A glutamine on a helix is the landmark of this site on a bacterial RNA-binding S4 domain-containing protein. Its amide can both donate and accept hydrogen bonds, and near it runs a loop that carries a glutamate and a string of basic residues.

Target: MSRLYNVDFLPQRHGDTEFIELLRAMIKLDQFLKLMGVAATGGQAKVMIQGGEVEVNGELETRRKRQLAEGDKVTVDGQTFEVNYDELNDD

Starting antibody Fv: VH: QVQLVQSGAEVKKPGASVKVSCKAFGYTSTDYMIHWVRQAPGQGLEWVGWILHDSPVTNYAQKFQGRVTMTRDTSISTAYMELSRLRSDDTAVYYCARLDLEGPSPNAMDYWGQGTMVTVSS VL: DIQMTQSPSSVSASVGDRVTIACRASQSISNHLNWYQQRPGKAPQLLIYAASSLQSGVPSRFSGSGSGTDFTLTINSLQPEDFATYYCQQSYTKSVTFGGGTKLEIK

This is the structural model for those sequences.
């Protein structure tokens, strides 16, 4: 079951509005760490990010609310996770 | 408006410890860290370390590792820096500065305290 | 640690002059470079973040440029209040490093 976004392939009634809403609802870094099972709780994700344990695209990221784009690479503990909205939207 | 107010000037003898406080006013978010930066008379800025507000996570400059301890009391929005085994070259103004982790100027120290003069002399 | 080297260490200039201050990092720091102004007897104040973004309330005569290892702060049409010491600071790693400072003096 898709959980994150309505996709552009639906018949357009308010297609620009739905696309804008999809962009506004992009997954945040702390949400991503929880979803991928890297952090058990939001509080754990927050501490990991703000404590400097997380990189996005090879650069230190301390903003837990950083919005992630398709193809962004999140690195924690030497492991890299790629953001793929098709996989995030799969049930 | 955001304001950082530090404790008053201290005069210490070599070998003693000093604990400087930094109280935050006017900021409702808990998503920040407090940096400590010192400046010896006539010298540049030297980073000492930082502490997160919402957890006791710290990061110290290697030069101070083993002599500095940073703590905070979230109930009164106050950060502390304690420097032990003081020596004369620790004489400096010690600043606290806020970094807003979710603010518009990411990774920058946007508000600074007034500074605390610590003098170490025999 | 990433070393930050500022040049010149001091500069004399007159009101109305244009001044450029340089900052070099010992390795690439992308655009993760901040500039601070410190007036005599005062705490530092943030001027520029992310290499070129002006902090709120900072006059437009201040500008920053550069990426990678080489950065500049430019002050156009100096005002009396601009005579101060300027510091660069890298925010690329979780450990922070300041440049040595550039003192801007009135001629």
């Amino acid at each position: 079951m898709s959980r994150l976004y309505n996709v552009d392939f639906l018949p357009q009634r308010h297609g620009d509005t739905e696309f804008i809403e999809l962009l506004r609802a992009m997954i945040k870094l702390d949400q991503f760490l929880k979803l991928m099972g890297v952090a058990a709780t939001g509080g754990q994700a927050k501490v990991m990010i703000q404590g400097g344990e997380v990189e996005v695209n090879g650069e230190l990221e301390t903003r837990r609310k950083r919005q992630l784009a398709e193809g962004d690479k999140v690195t924690v503990d030497g492991q890299t996770f790629e953001v793929n909205y098709d996989e995030l939207n799969d049930d | 408006q955001v304001q950082l107010v530090q404790s008053g000037a201290e005069v210490k003898k070599p070998g003693a410890s000093v604990k400087v406080s930094c109280k935050a006013f006017g900021y409702t978010s808990t998503d920040y860290m407090i940096h400590w930066v010192r400046q010896a008379p006539g010298q540049g800025l030297e980073w000492v370390g930082w502490i997160l507000h919402d957890s006791p996570v710290t990061n110290y400059a290697q030069k101070f590792q083993g002599r500095v301890t940073m703590t905070r009391d979230t109930s009164i929005s106050t950060a502390y820096m304690e420097l032990s085994r003081l020596r004369s070259d620790d004489t400096a103004v010690y600043y606290c500065a806020r970094l807003d982790l979710e603010g518009p100027s990411p990774n920058a120290m946007d508000y600074w305290g007034q500074g605390t003069m610590v003098t170490v002399s025999s | 640690d990433i070393q930050m080297t500022q040049s010149p260490s001091s500069v004399s200039a007159s009101v109305g002059d244009r001044v450029t201050i340089a900052c070099r990092a010992s390795q690439s720091i992308s655009n993760h470079l901040n500039w601070y102004q410190q007036r005599p007897g005062k705490a530092p104040q943030l001027l520029i973040y992310a290499a070129s973004s002006l902090q709120s309330g900072v006059p437009s005569r201040f500008s920053g440029s550069g990426s990678g290892t080489d950065f500049t702060l430019t002050i156009n049409s100096l005002q009396p209040e601009d005579f101060a010491t300027y510091y660069c600071q890298q925010s690329y790693t979780k450990s922070v490093t300041f440049g040595g400072g550039t003192k801007l003096e009135i001629k």

Binder residues take the prefix H: or L: for the heavy or light chain, target residues take none, and numbering is sequential along each chain. All structures and all effects on binding are computed, not measured.

At the start, the glutamine, Q50, lies against H:L52 and H:L101. H:D31 and H:D54 pair with basic target residues, CDR-H3 follows the loop from T62 to K65, and the light chain meets E59. This design is the current lead until a variant outperforms it.

## Variant 1: H:L52E

H:L52E, in CDR-H2, is predicted to impair binding. The leucine rests against Q50, whereas the glutamate variant cannot be placed on the target with confidence. Trading a nonpolar surface for a charge that is costly to bury is a plausible cause.

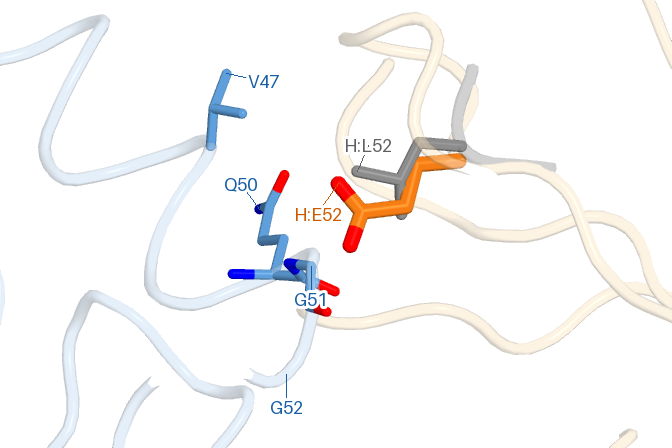
H:L52E overlaid on the earlier pose near V47, Q50, G51 and G52, with the old side chain gray, the new one orange and target residues blue. Each close-up shows one of several predicted models, with close polar atoms joined by dashes; only those that persist from model to model count as bonds in the text.

## Variant 2: H:G103S and L:S95N

For H:G103S in CDR-H3 with L:S95N in CDR-L3, the predicted effect is negative. The glycine backbone hydrogen-bonds to R63, while L:S95 has no stable contact. No reliable pose emerges; suspicion falls on the glycine mutation, but this pair cannot establish that.

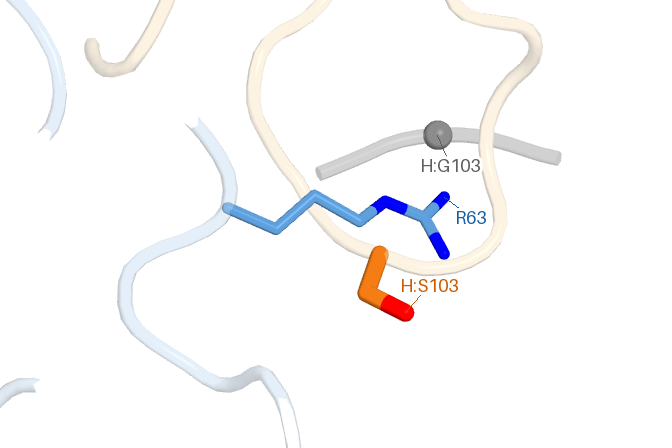
H:G103S beside R63, overlaid on the earlier pose.

## Variant 3: H:G103S

With H:G103S alone, predicted affinity decreases. The pose is again uncertain, so the serine does harm without the light-chain change. Glycine allows backbone angles that other residues resist, and the loop may need them to reach R63.

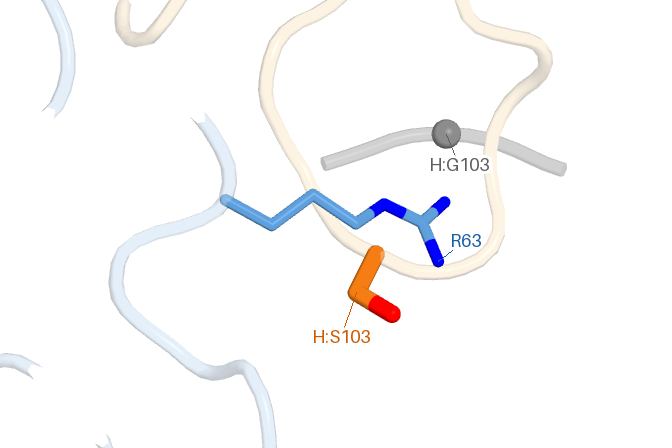
The single mutation H:G103S on the earlier pose, with R63.

## Variant 4: H:D31W and L:Y92M

Together, H:D31W and L:Y92M are predicted to impair binding. In CDR-H1, H:D31 forms salt bridges with K46 and R64 and a hydrogen bond to Q50; in CDR-L3, L:Y92 leans on E59. Tryptophan cannot replace the charge pairing, a likely cost, although the variant has no dependable pose and the methionine may contribute.

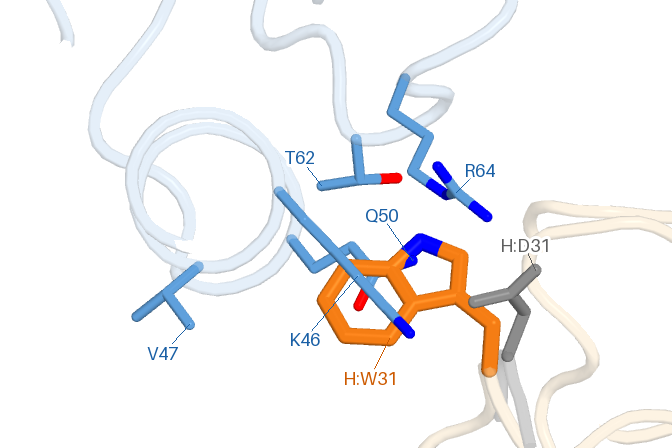
H:D31W on the earlier pose, among K46, V47, Q50, T62 and R64.

## Variant 5: H:D100E and L:V96A

The predicted effect of H:D100E in CDR-H3 with L:V96A in CDR-L3 is positive. Neither position holds a steady contact with the target before or after, so contacts do not explain the gain. An influence on loop shape is possible. Both mutations enter the current lead.

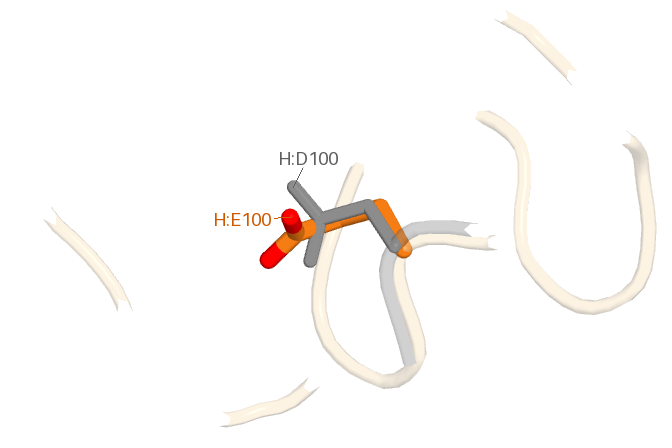
H:D100E, with no target residue close enough to draw.

## Variant 6: H:D54E and L:K94D

Predicted affinity decreases sharply with H:D54E and L:K94D. In the current lead, H:D54 of CDR-H2 lies against K46 in a salt bridge, and L:K94 of CDR-L3 rests on G52. The variant's placement is unresolved. Glutamate keeps the charge but may overreach K46, while aspartate both shortens the light-chain residue and reverses its charge; either could be responsible.

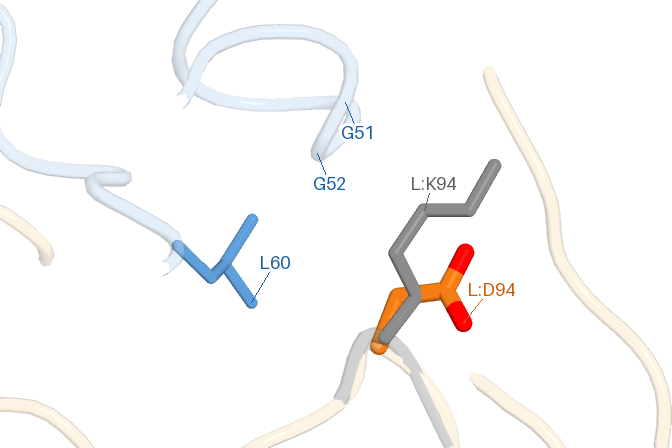
L:K94D on the earlier pose, near G51, G52 and L60.

## Variant 7: H:L101Y and L:S30R

H:L101Y with L:S30R has a strongly negative predicted effect. The CDR-H3 leucine sits against Q50, and the CDR-L1 serine hydrogen-bonds to E59. Arginine near a glutamate looks attractive on paper, but both replacements are larger and may crowd the interface. Without a trustworthy pose, that remains an inference.

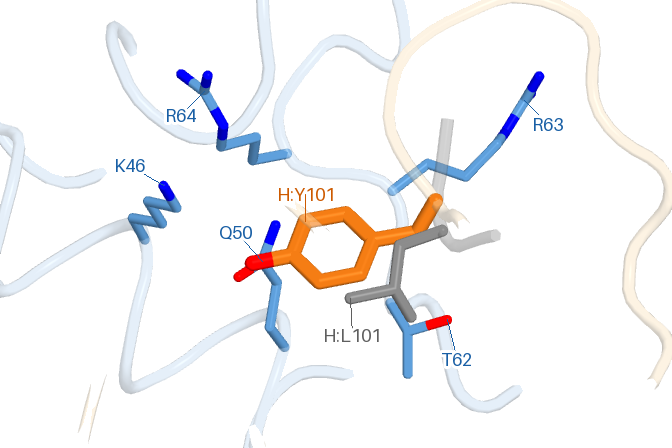
H:L101Y on the earlier pose, with K46, Q50, T62, R63 and R64.

## Variant 8: H:D31R and H:E102W

H:D31R and H:E102W are predicted to impair binding severely. H:D31 pairs with K46 and R64, while H:E102 lies along R63 and K65 and hydrogen-bonds to the R64 backbone. The variant yields no convincing pose. Removing acids and adding a positive charge opposite this basic patch probably turns attraction into repulsion.

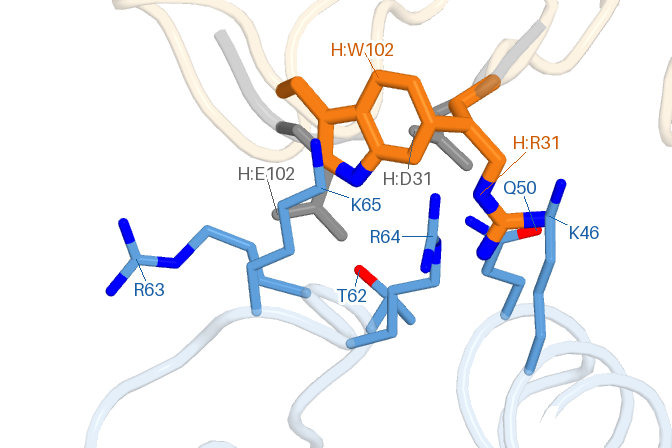
H:E102W and H:D31R on the earlier pose, facing K46, Q50 and T62 to K65.

## Variant 9: H:D31S and H:N107S

With H:D31S and H:N107S, predicted affinity decreases greatly. Serine cannot make the aspartate's salt bridges, and it may be too short for the hydrogen bond from H:N107 in CDR-H3 to T62. The new contacts are uncertain. Bulky, basic and small replacements for H:D31 all accompany losses, suggesting that its charge matters, though none is tested alone.

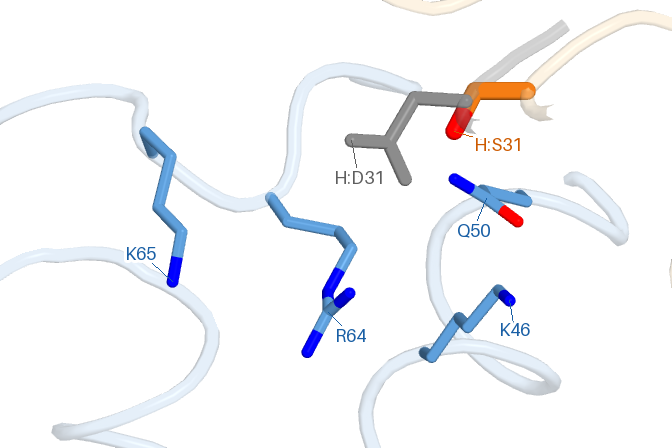
H:D31S with K46, Q50, R64 and K65.

## Variant 10: H:M33R

H:M33R, in CDR-H1, is predicted to improve binding greatly. Methionine only grazes Q50, whereas arginine hydrogen-bonds to its backbone. A long side chain tipped with donors suits a backbone carbonyl and may anchor the antibody on the helix.

CDR-H3 adjusts too: H:L101 gains packing and a backbone hydrogen bond with T62, and H:E102 gains a hydrogen bond to Q50 while losing its packing against K65. The mutation joins the current lead.

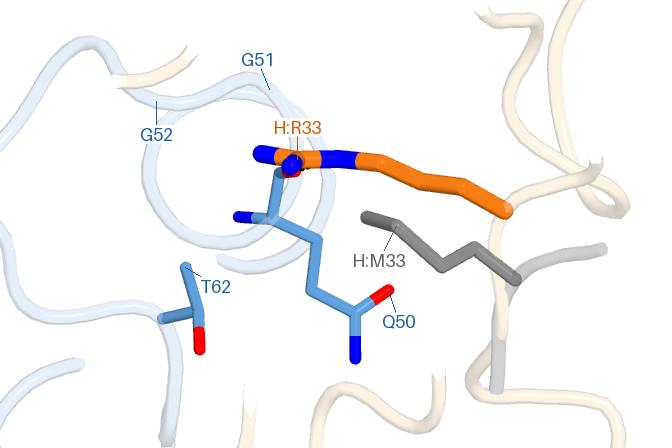
H:M33R with Q50, G51, G52 and T62.

## Variant 11: L:N31S

L:N31S leaves predicted affinity essentially unchanged. Neither asparagine nor serine at this CDR-L1 position engages the target consistently, although the flanking L:S30 and L:H32 reach E59. The current lead keeps asparagine.

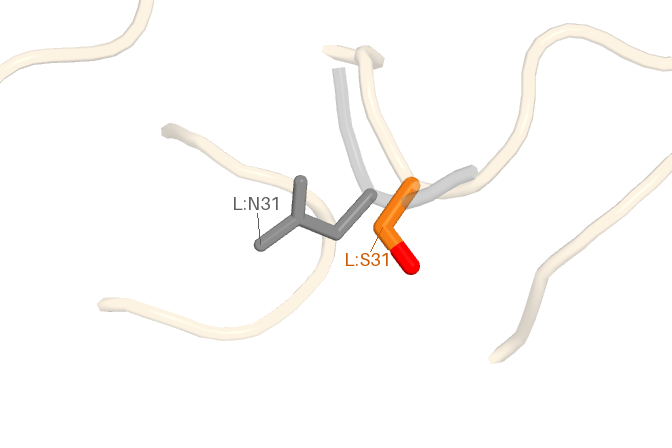
L:N31S, with no target residue near enough to show.

## Variant 12: H:R33M and H:G103T

For H:R33M with H:G103T, the predicted effect is strongly negative. Methionine cannot make the arginine's hydrogen bond to the Q50 backbone, and the pose becomes unreliable. Undoing the earlier gain may be explanation enough. H:G103 has no persistent target contact by now, but a branched threonine could still strain the loop.

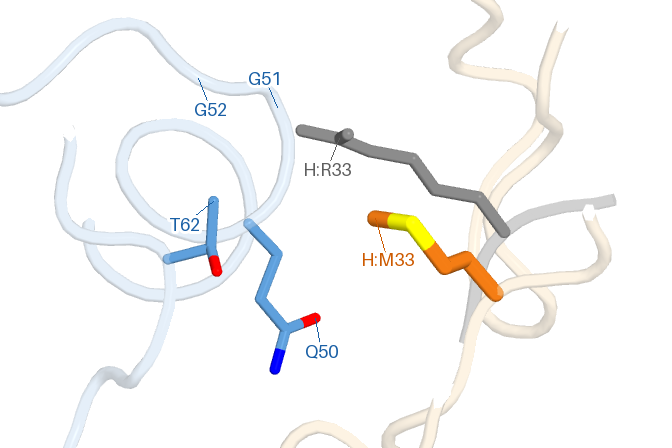
H:R33M with Q50, G51, G52 and T62.

## Variant 13: H:W50F

Predicted affinity decreases with H:W50F in CDR-H2. Tryptophan lies against G51, which the smaller phenylalanine hardly reaches. Glycine leaves the helix backbone exposed, and a broad indole ring probably covers that surface better than a phenyl ring.

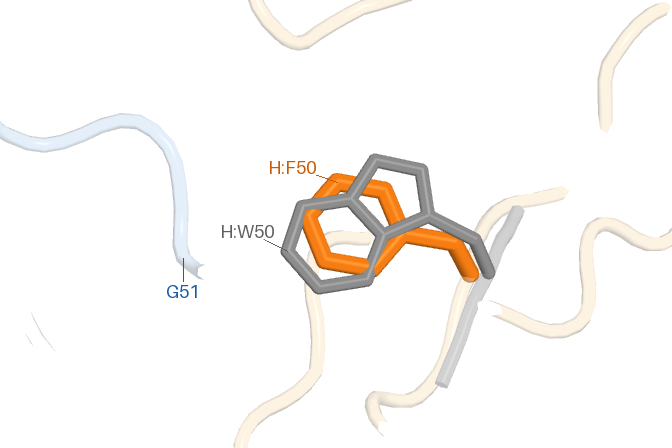
H:W50F opposite G51.

## Variant 14: H:L99N and H:N107Q

H:L99N and H:N107Q, both in CDR-H3, are predicted to improve binding. In the current lead H:N107 only brushes T62, whereas the longer glutamine settles against L60. H:E102 also exchanges its hydrogen bond to Q50 for one to the K65 backbone.

The added reach is a plausible cause, but H:L99N, with no stable target contact before or after, could act indirectly. Both mutations are carried forward.

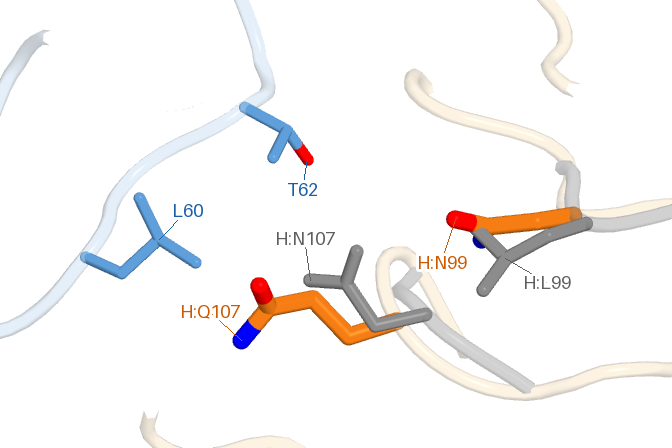
H:N107Q and H:L99N with L60 and T62.

## Variant 15: H:S55F and H:V57M

With H:S55F and H:V57M in CDR-H2, predicted affinity decreases steeply. Phenylalanine contacts V47 as the serine does, and methionine packs against V47 and G51, which the valine only skims. These contacts do not account for the loss. The extra bulk may disturb the loop, a reminder that more contact need not mean a better fit.

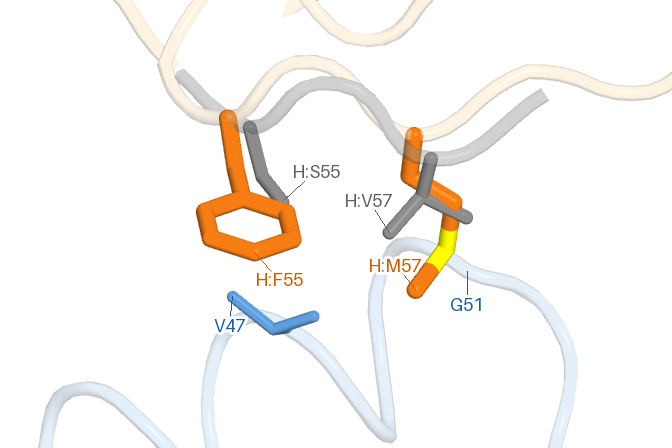
H:V57M and H:S55F with V47 and G51.

## Variant 16: H:P106T and L:K94S

The predicted effect of H:P106T with L:K94S is negative. In CDR-H3, a proline at the fringe of T62 becomes a threonine resting on R63, and H:E102 regains its hydrogen bond to Q50. The light-chain serine gives up the lysine's contact with G52 and scarcely meets L60. That loss, or the loss of proline's rigidity, may outweigh the gains.

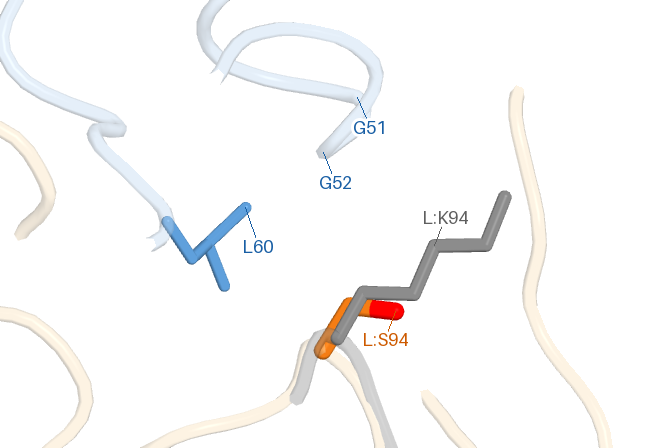
L:K94S with G51, G52 and L60.

## What the target wants

The best design is variant 14, which carries H:M33R, H:L99N, H:D100E, H:N107Q and L:V96A. Its predicted binding is far better than that of the starting antibody, and its interface is modelled with moderate confidence.

Final sequence: VH: QVQLVQSGAEVKKPGASVKVSCKAFGYTSTDYRIHWVRQAPGQGLEWVGWILHDSPVTNYAQKFQGRVTMTRDTSISTAYMELSRLRSDDTAVYYCARNELEGPSPQAMDYWGQGTMVTVSS VL: DIQMTQSPSSVSASVGDRVTIACRASQSISNHLNWYQQRPGKAPQLLIYAASSLQSGVPSRFSGSGSGTDFTLTINSLQPEDFATYYCQQSYTKSATFGGGTKLEIK

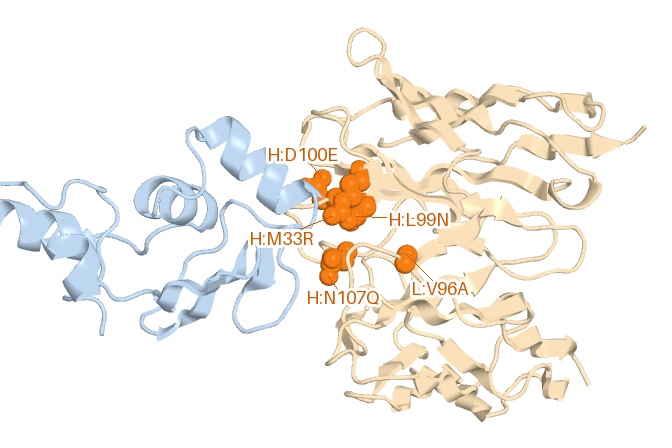
The final complex, with the target pale blue, the binder pale orange and side chains that differ from the start as orange spheres.

At the helix, the predictions favor a long hydrogen-bond donor, H:R33, for the Q50 backbone, a broad aromatic, H:W50, over G51, and a nonpolar H:L52 against Q50. Single mutations support each of these choices. H:L101 adds packing against Q50 and T62.

Opposite K46 and the basic stretch from R63 to K65, they favor the acids H:D31, H:D54 and H:E102. Elsewhere, H:Q107 reaches L60, the long L:K94 covers G52, and E59 takes hydrogen bonds from L:S30 and L:H32 with L:Y92 alongside. These preferences are less certain, since they rest on paired mutations or on contacts alone.

The predictions argue against removing the acids that face the basic patch, placing an acid at H:L52, shrinking H:W50 or L:K94, replacing H:G103, or enlarging H:S55 and H:V57 together. They favor a binder that matches the target's positive charges, covers its helix without excess bulk and reaches its backbone with hydrogen bonds.